Researcher: The target is a cell wall hydrolase from Paracoccus, possibly one domain of it: MLALTRKLAAIAVSVSLALPLAAQADPAKGPETAVQTRYGGADSLRCLTEALYFEARGEGRSGQRAVAEVILNRVDSRAFPNSVCGVVNQRGQFTYNKGRRMSNAAAAARARQIAADALAGAPRALTSGATYFHTTSVRPGWSKRFTRTTRIGSHVFYRQGRRVATN

The starting design is an antibody Fv: VH: QVQLKESGPGLVAPSQSLSITCTVSGFSLDDLLVHWVRQPPGKGLEWLGIILFLDRTSYDSALMSRLSISKDNSKSQVFLKMNSLQSTDTAMYYCASAEGDGRKGFDYWGQGTLVTVSA VL: DVLMTQTPLSLPVSLGDQASISCRSSQILGNPDTNIYLEWYLQKPGQSPKLLIYKVSNRASGVPDRFSGSGSGTDFTLKISGVEAEDLGVYYCFQYDIRQSTFGGGTQLEIK

Co-folded model of the target and the binder:
Amino acid sequence: MLALTRKLAAIAVSVSLALPLAAQADPAKGPETAVQTRYGGADSLRCLTEALYFEARGEGRSGQRAVAEVILNRVDSRAFPNSVCGVVNQRGQFTYNKGRRMSNAAAAARARQIAADALAGAPRALTSGATYFHTTSVRPGWSKRFTRTTRIGSHVFYRQGRRVATN
Amino acid sequence: QVQLKESGPGLVAPSQSLSITCTVSGFSLDDLLVHWVRQPPGKGLEWLGIILFLDRTSYDSALMSRLSISKDNSKSQVFLKMNSLQSTDTAMYYCASAEGDGRKGFDYWGQGTLVTVSA
Amino acid sequence: DVLMTQTPLSLPVSLGDQASISCRSSQILGNPDTNIYLEWYLQKPGQSPKLLIYKVSNRASGVPDRFSGSGSGTDFTLKISGVEAEDLGVYYCFQYDIRQSTFGGGTQLEIK
Repeated sequence: MLALTRKLAAIAVSVSLALPLAAQADPAKGPETAVQTRYGGADSLRCLTEALYFEARGEGRSGQRAVAEVILNRVDSRAFPNSVCGVVNQRGQFTYNKGRRMSNAAAAARARQIAADALAGAPRALTSGATYFHTTSVRPGWSKRFTRTTRIGSHVFYRQGRRVATN
Repeated sequence: QVQLKESGPGLVAPSQSLSITCTVSGFSLDDLLVHWVRQPPGKGLEWLGIILFLDRTSYDSALMSRLSISKDNSKSQVFLKMNSLQSTDTAMYYCASAEGDGRKGFDYWGQGTLVTVSA
Repeated sequence: DVLMTQTPLSLPVSLGDQASISCRSSQILGNPDTNIYLEWYLQKPGQSPKLLIYKVSNRASGVPDRFSGSGSGTDFTLKISGVEAEDLGVYYCFQYDIRQSTFGGGTQLEIK
């Protein structure tokens, strides 16, 4: 039994990754670097693209869109860092190697397009406001306290618990 | 409707420790962000620290070596502990919370509890 | 750490006047197009602070339309159109961040 449910399961994200080889790090100058309006410009597009590539490359487009929703829902929450790069670099939250290049050009382009659409305001219709997810192969301790919203591919999505009305 | 109430020791001697409890009703602590704020008599508001989801904490940088914030979800309580008290720590102490997903401001405040540090 | 400088310290007004309170941060708050957690609170004598404005310009529930917030970068403003007696008290700006938050020094709104 592999347990990602340690006491520090506050990190709450566990994804098995097939790490790519080397990738080109060329900062393309172009319209997409100028378009980022809601979430911090070109840095947000780069950070979100990397997260989708390494965390969700094998999940299909819906899976990648769902992960993008979680990241942006976190940016909008005062319980998480206030930028895309802050969210994906938050210690213990996304486990991919931040220094690796995205060696699969087609997969990188796909991740970039999905990231760009999300940052431009694509509707967040897949996860019902989720801010956490885990793979179906684990059961983190926090998942018992949070509200499950949906499952997409190999990921189960959650938003934080439910409010208790005045007694 | 979230309700918060602070409970503290009132009078404390210098160099001792302060312990204040914030009792929360109307919401699960798993769904709230709670921060602590103090106000010395006749002075402005000073942010002390916050407890985030899954017990992550942050503190005012000048006070962090003396502060500890924790919670007990089963009792619906948040705790502020401050060590090495000085007379300048005399203040009204408040807890405040942000409801729901944390995207709005801190709209629920306790009434405050006065702590006097007197030699 | 981010510092918040609030002016004026005291603002005497006549009922019905417009009041304007300024808050300046020592660092740019947020990035372009990110959430800017800049809030305004009113504290009346003997009471706890009450949230008026969150995220620069959003009124909290129950806050009258005469309150409006604006600003970006390092400069933020609270305006009160048509000051009423219930608006008197001390106003604080507040910047929130999960690592470190800061109140401004306060502005006392009072009848001249």

Where does it sit?

Modeller: On the target's loop from Ser77 to Asn82, reaching toward Gly40 on one side and Trp142, Arg145 and Gly161 on the other. Binder residues carry VH or VL, unlabelled ones are the target's, and numbering is sequential along each chain. Every structure and binding effect here is computed, not measured, however believable it seems.

Researcher: What happens with leucine in place of VH Arg103 and isoleucine in place of VL Tyr96?

Modeller: Predicted affinity decreases sharply, and no reliable pose emerges. VH Arg103 only grazes the target, whereas VL Tyr96, in CDR-L3, lies against Arg78 and hydrogen-bonds to its backbone. Isoleucine lacks both ring and hydroxyl, which may be the greater loss.

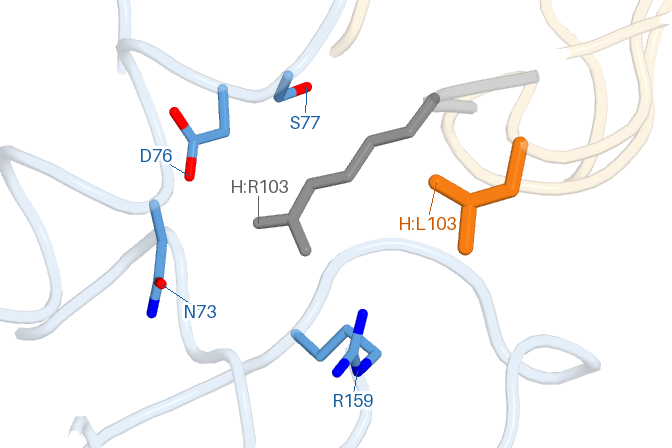
Leucine in place of VH Arg103 near Asp76 and Ser77, with the old side chain gray, the new one orange and target residues blue. Dashes in these pictures mark polar contacts in a single prediction; the discussion ignores those that don't recur across predictions.

Researcher: And lysine in place of VH Gly26, with threonine in place of VL Asn35?

Modeller: There is a large decrease in predicted affinity, with the pose left uncertain. VH Gly26 has no lasting contact, but VL Asn35, in CDR-L1, hydrogen-bonds to Val75 and Asn82. The shorter, branched threonine may not reach the Val75 backbone.

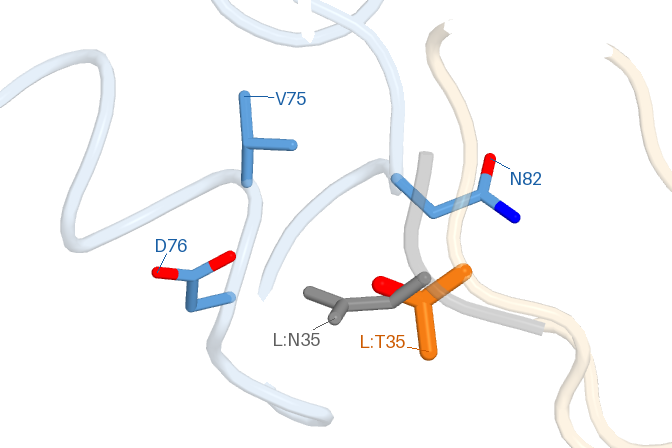
Threonine in place of VL Asn35, with Val75, Asp76 and Asn82.

Researcher: In CDR-H3, what about histidine in place of VH Gly102 and lysine in place of VH Arg103?

Modeller: Predicted affinity is essentially unchanged. Histidine keeps the glycine's backbone hydrogen bond to Arg78, which needs no side chain, and adds contact with Ser77. Lysine stays as peripheral as the arginine. The starting design remains the running best.

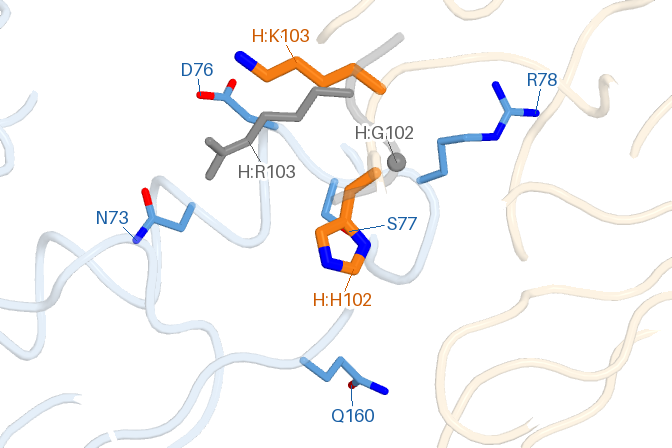
Histidine and lysine in place of VH Gly102 and VH Arg103, near Asp76, Ser77 and Arg78.

Researcher: Take leucine in place of VH Phe106 and glycine in place of VL Asn35.

Modeller: Predicted affinity decreases steeply, and the binder has no dependable placement. Leucine removes the flat ring that VH Phe106 sets against Arg78, while glycine removes the amide available to the Val75 backbone. Either could be responsible.

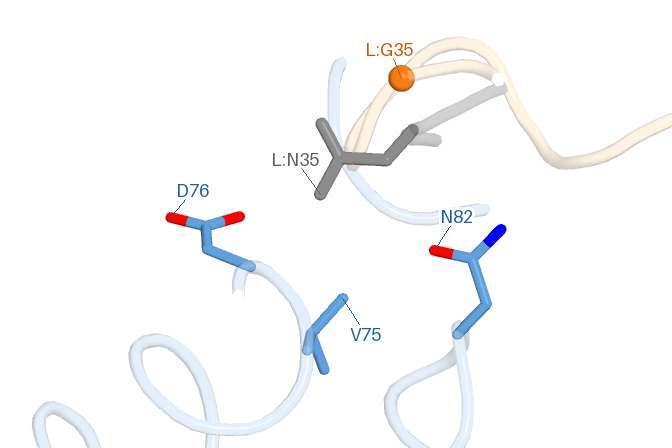
Glycine in place of VL Asn35, overlaid on the earlier pose with Val75, Asp76 and Asn82.

Researcher: What of serine in place of VL Asn31 and isoleucine in place of VL Tyr37?

Modeller: Predicted affinity increases, making this the running best. Isoleucine gives up the tyrosine's hydrogen bonds to the Asp76 and Arg78 backbone but still rests against Arg78. VL position 31 has no stable contact either way. As the pose shifts, VH Arg103 forms a salt bridge with Asp76 and VL Asp33 hydrogen-bonds to Gly41, so the benefit may come from resettling.

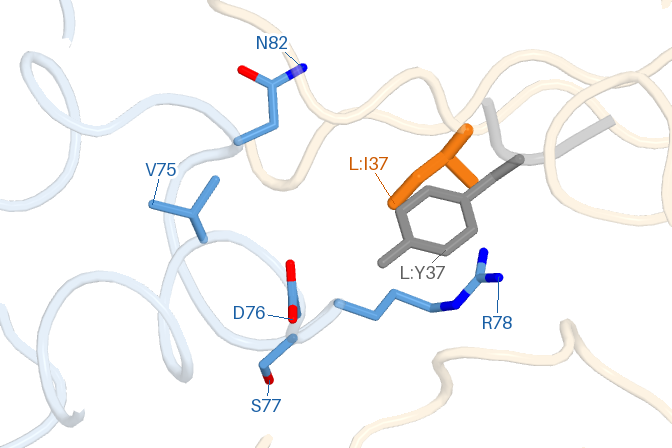
Isoleucine in place of VL Tyr37, with Asp76, Ser77 and Arg78.

Researcher: From there, tyrosine in place of VH Phe106 and serine in place of VL Asp33?

Modeller: A steep decrease in predicted affinity follows, without a trustworthy pose. VL Asp33 hydrogen-bonds to Gly41 and Ser44 at the start of a helix, where a carboxylate suits exposed backbone NH groups. Serine may be too short, or the tyrosine's hydroxyl may crowd the space beside Arg78.

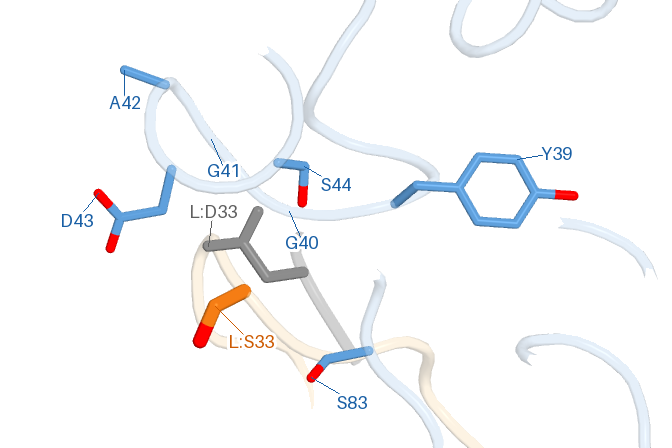
Serine in place of VL Asp33, with Gly41, Asp43 and Ser44.

Researcher: How about lysine in place of VH Arg103 and serine in place of VL Gly30?

Modeller: This pair increases predicted affinity and becomes the running best. The contacts don't readily explain it: the serine makes no lasting contact, and lysine loses the Asp76 salt bridge, merely brushing Val35. Escaping the nearby positive charge of Arg124 may help. In the shifted pose, VH Lys104 gains a backbone hydrogen bond to Arg78, while VH Asp101 and VH Gly102 lose theirs.

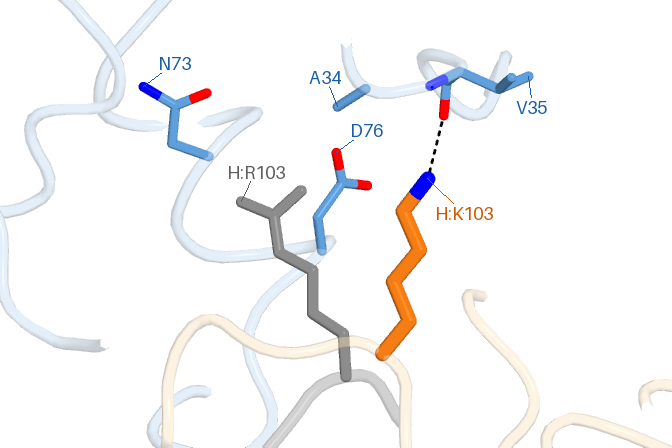
Lysine in place of VH Arg103, with Val35, Asn73 and Asp76.

Researcher: And tyrosine in place of VL Asp33, with glutamine in place of VL Glu39?

Modeller: Predicted affinity decreases, and the binder adopts a different pose. Tyrosine leaves Gly41 and Ser44 for Ser128, Gly129 and Arg159, while neutral glutamine loses the salt bridge to Arg78. The new contacts apparently don't make up for two lost acidic anchors.

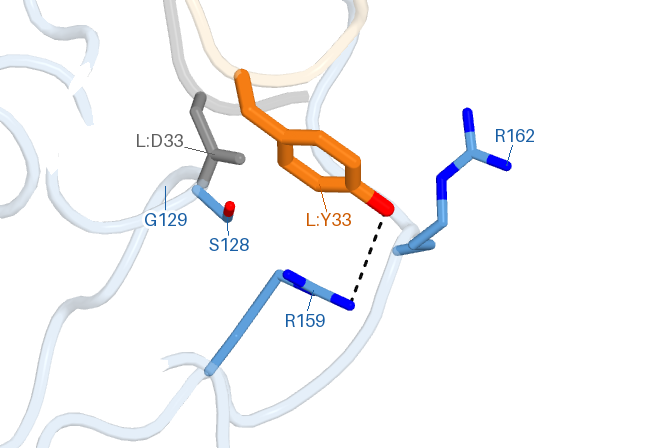
Tyrosine in place of VL Asp33 near Ser128, Gly129 and Arg159, with the old binder overlaid on the new pose.

Researcher: In CDR-H1, glutamate in place of VH Gly26 and arginine in place of VH Phe27?

Modeller: Predicted affinity holds about level, so neither is kept. The phenylalanine's contact with Arg163 disappears, and neither new side chain engages the target, suggesting that this edge contributes little directly.

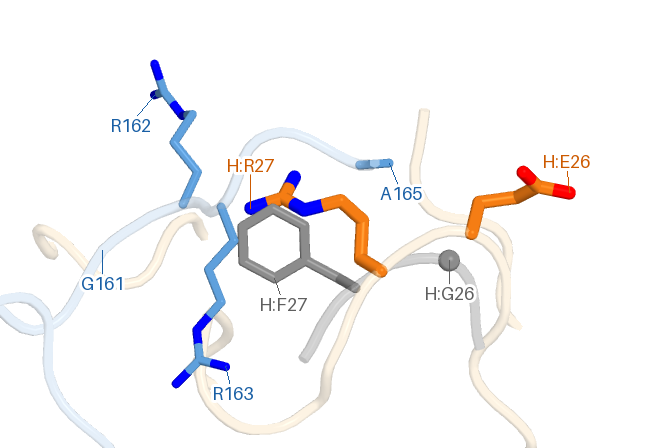
Glutamate and arginine in place of VH Gly26 and VH Phe27, near Arg162 and Arg163.

Researcher: What about leucine in place of VH Phe27 and serine in place of VL Asp97?

Modeller: An increase in predicted affinity makes this the running best. Leucine trades the Arg163 contact for a light touch on Arg162, and VL position 97 stays out of steady contact. The gain looks indirect: the pose shifts, VH Leu52 meets Ala79, VL Thr34 meets Asn82 and VH Asp101 hydrogen-bonds to Ser77, although VL Ile98 leaves Ala79 and Pro81.

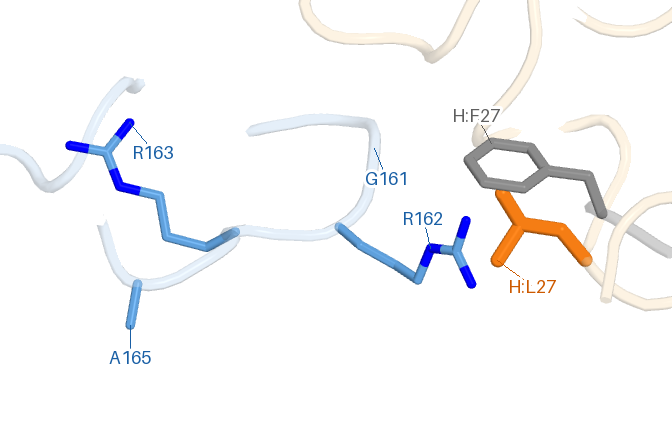
Leucine in place of VH Phe27, with Gly161, Arg162 and Arg163.

Researcher: Consider histidine in place of VL Asn35 and phenylalanine in place of VL Tyr96.

Modeller: Predicted affinity decreases greatly. Histidine hydrogen-bonds to Tyr39 and Asp76 in a shifted pose, but loses the asparagine's bonds to Val75 and Asn82. Phenylalanine still lies against Arg78, yet has no hydroxyl for its backbone. Both give up precise polar contacts, so the blame can't be divided.

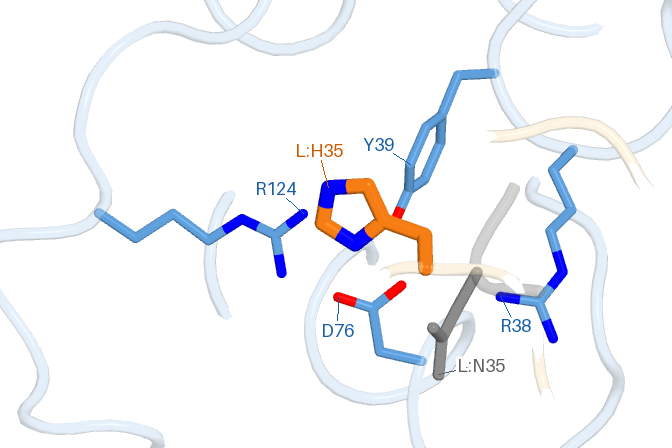
Histidine in place of VL Asn35 near Tyr39 and Asp76, with the old binder overlaid on the new pose.

Researcher: And threonine in place of VH Asp30, with leucine in place of VH Asp31?

Modeller: The result is a large decrease in predicted affinity and an unresolved pose. VH Asp30 forms a salt bridge with Arg145, and VH Asp31 hydrogen-bonds to the Gly161 backbone. Removing both negative charges probably suits this arginine-rich patch poorly.

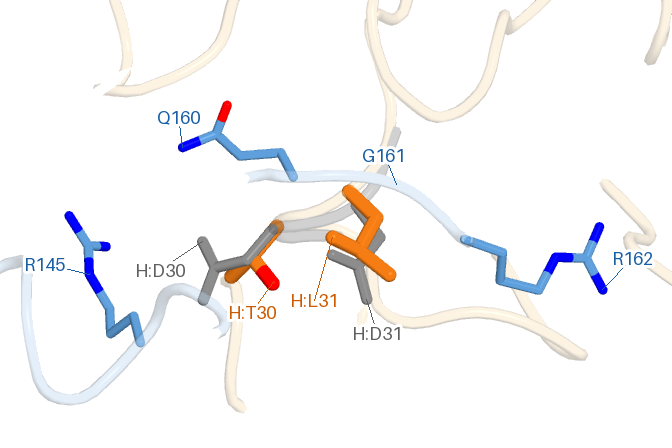
Threonine and leucine in place of VH Asp30 and VH Asp31, overlaid on the earlier pose with Arg145, Gly161 and Arg162.

Researcher: What follows from glycine in place of VH Leu27 and asparagine in place of VL Ser31?

Modeller: Predicted affinity decreases. Neither position has much direct contact, but the pose moves, and VH Asp31 loses its bond to Gly161 while VH Leu52 leaves Ala79. Glycine may loosen CDR-H1, though the restored asparagine could also matter.

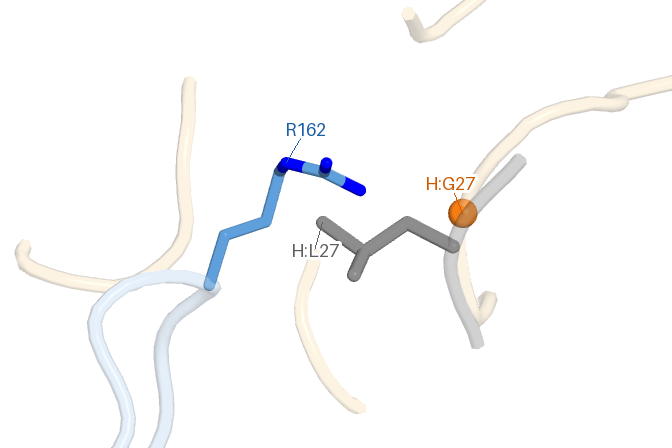
Glycine in place of VH Leu27, with Arg162.

Researcher: Methionine in place of VH Phe53 and threonine in place of VL Ser30?

Modeller: These decrease predicted affinity sharply. VH Phe53, in CDR-H2, spans Ala79, Phe80 and Gln160, whereas methionine keeps only Gln160 as the pose shifts. The threonine, like the serine, has no stable contact, so losing the broad ring is the likelier cause.

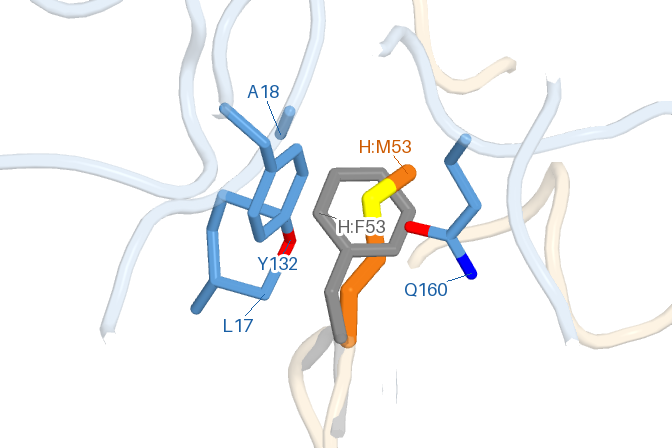
Methionine in place of VH Phe53 near Tyr132 and Gln160, with the old binder overlaid on the new pose.

Researcher: How does the design fare with leucine in place of VH Gly100 and asparagine in place of VL Asp33?

Modeller: Predicted affinity decreases heavily, and no convincing pose is found. VH Gly100 skims Ser77, Gln160 and Gly161, perhaps leaving no room for leucine. Asparagine keeps the aspartate's shape but not its charge, which may weaken the bonds to Gly41 and Ser44 despite easing repulsion from Asp43.

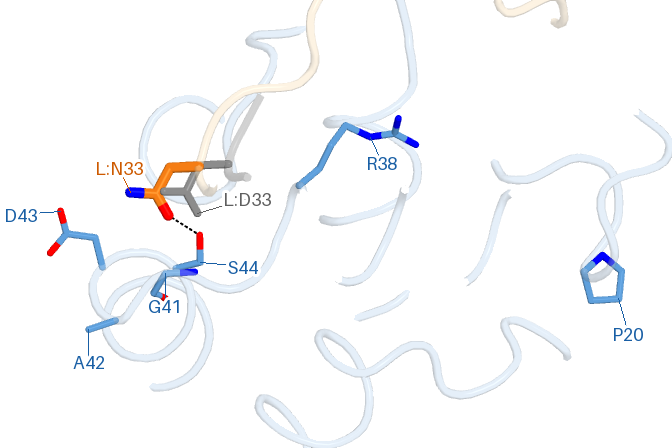
Asparagine in place of VL Asp33, with Gly41, Asp43 and Ser44.

Researcher: And tyrosine in place of VH Lys104, with leucine in place of VL Ile98?

Modeller: There is a decrease in predicted affinity. Leucine extends the isoleucine's Phe80 contact to Ala79 and Pro81, but tyrosine loses the lysine's backbone hydrogen bond to Arg78, and VH Leu52 slips off Ala79. Those losses may outweigh the added packing.

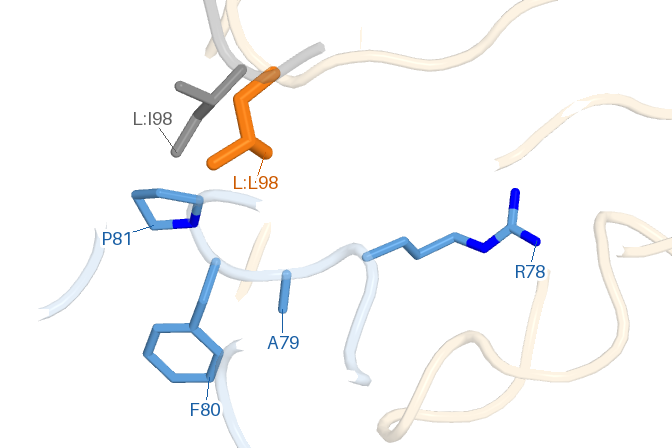
Leucine in place of VL Ile98, with Ala79, Phe80 and Pro81.

Researcher: What about valine in place of VH Leu52 and glutamate in place of VL Pro32?

Modeller: Predicted affinity decreases sharply, leaving the pose in doubt. Valine may fall short of Ala79. VL Pro32 makes a backbone hydrogen bond with Gly40, and glutamate lacks the rigid ring that may position it.

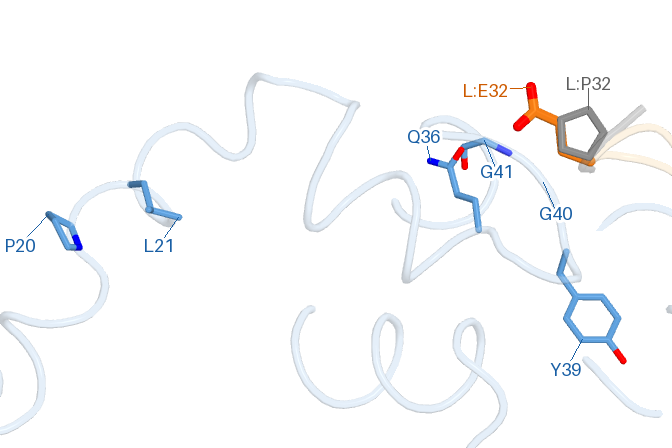
Glutamate in place of VL Pro32, with Tyr39, Gly40 and Gly41.

Researcher: Which design comes out best overall?

Modeller: The one with Leu27 and Lys103 in VH, and Ser30, Ser31, Ile37 and Ser97 in VL. Its predicted affinity is far above the start's, and its modelled interface is confident: VH: QVQLKESGPGLVAPSQSLSITCTVSGLSLDDLLVHWVRQPPGKGLEWLGIILFLDRTSYDSALMSRLSISKDNSKSQVFLKMNSLQSTDTAMYYCASAEGDGKKGFDYWGQGTLVTVSA VL: DVLMTQTPLSLPVSLGDQASISCRSSQILSSPDTNIILEWYLQKPGQSPKLLIYKVSNRASGVPDRFSGSGSGTDFTLKISGVEAEDLGVYYCFQYSIRQSTFGGGTQLEIK

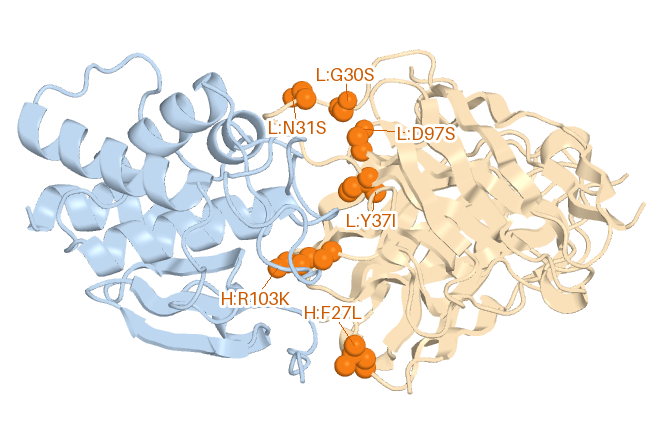
The final complex, with the target pale blue, the binder pale orange and the side chains changed from the start as orange spheres.

Researcher: So what does this target want from a binder?

Modeller: The predictions favor enclosing Arg78, with an acid at VL 39, aromatic rings at VL Tyr96 and VH Phe106, isoleucine at VL 37 and backbone hydrogen bonds from CDR-H3. Beside it, Ala79 and Phe80 suit hydrophobic side chains such as VH Leu52 and VH Phe53. VH Leu54 covers Tyr132, Trp142 and Phe146, though no step varies it.

On the flanks, they favor VL Pro32 at Gly40, VL Asp33 at Gly41 and Ser44, VL Asn35 at Val75 and Asn82, and aspartates at VH 30 and 31 facing Arg145 and Gly161.

They argue against neutralizing those acids, replacing VL Asn35, trimming the hydrophobic contacts or adding bulk at VH Gly100. Because replacements come in pairs, each individual preference is an inference. The predicted gains come largely from positions around these anchors, apparently by letting the binder resettle.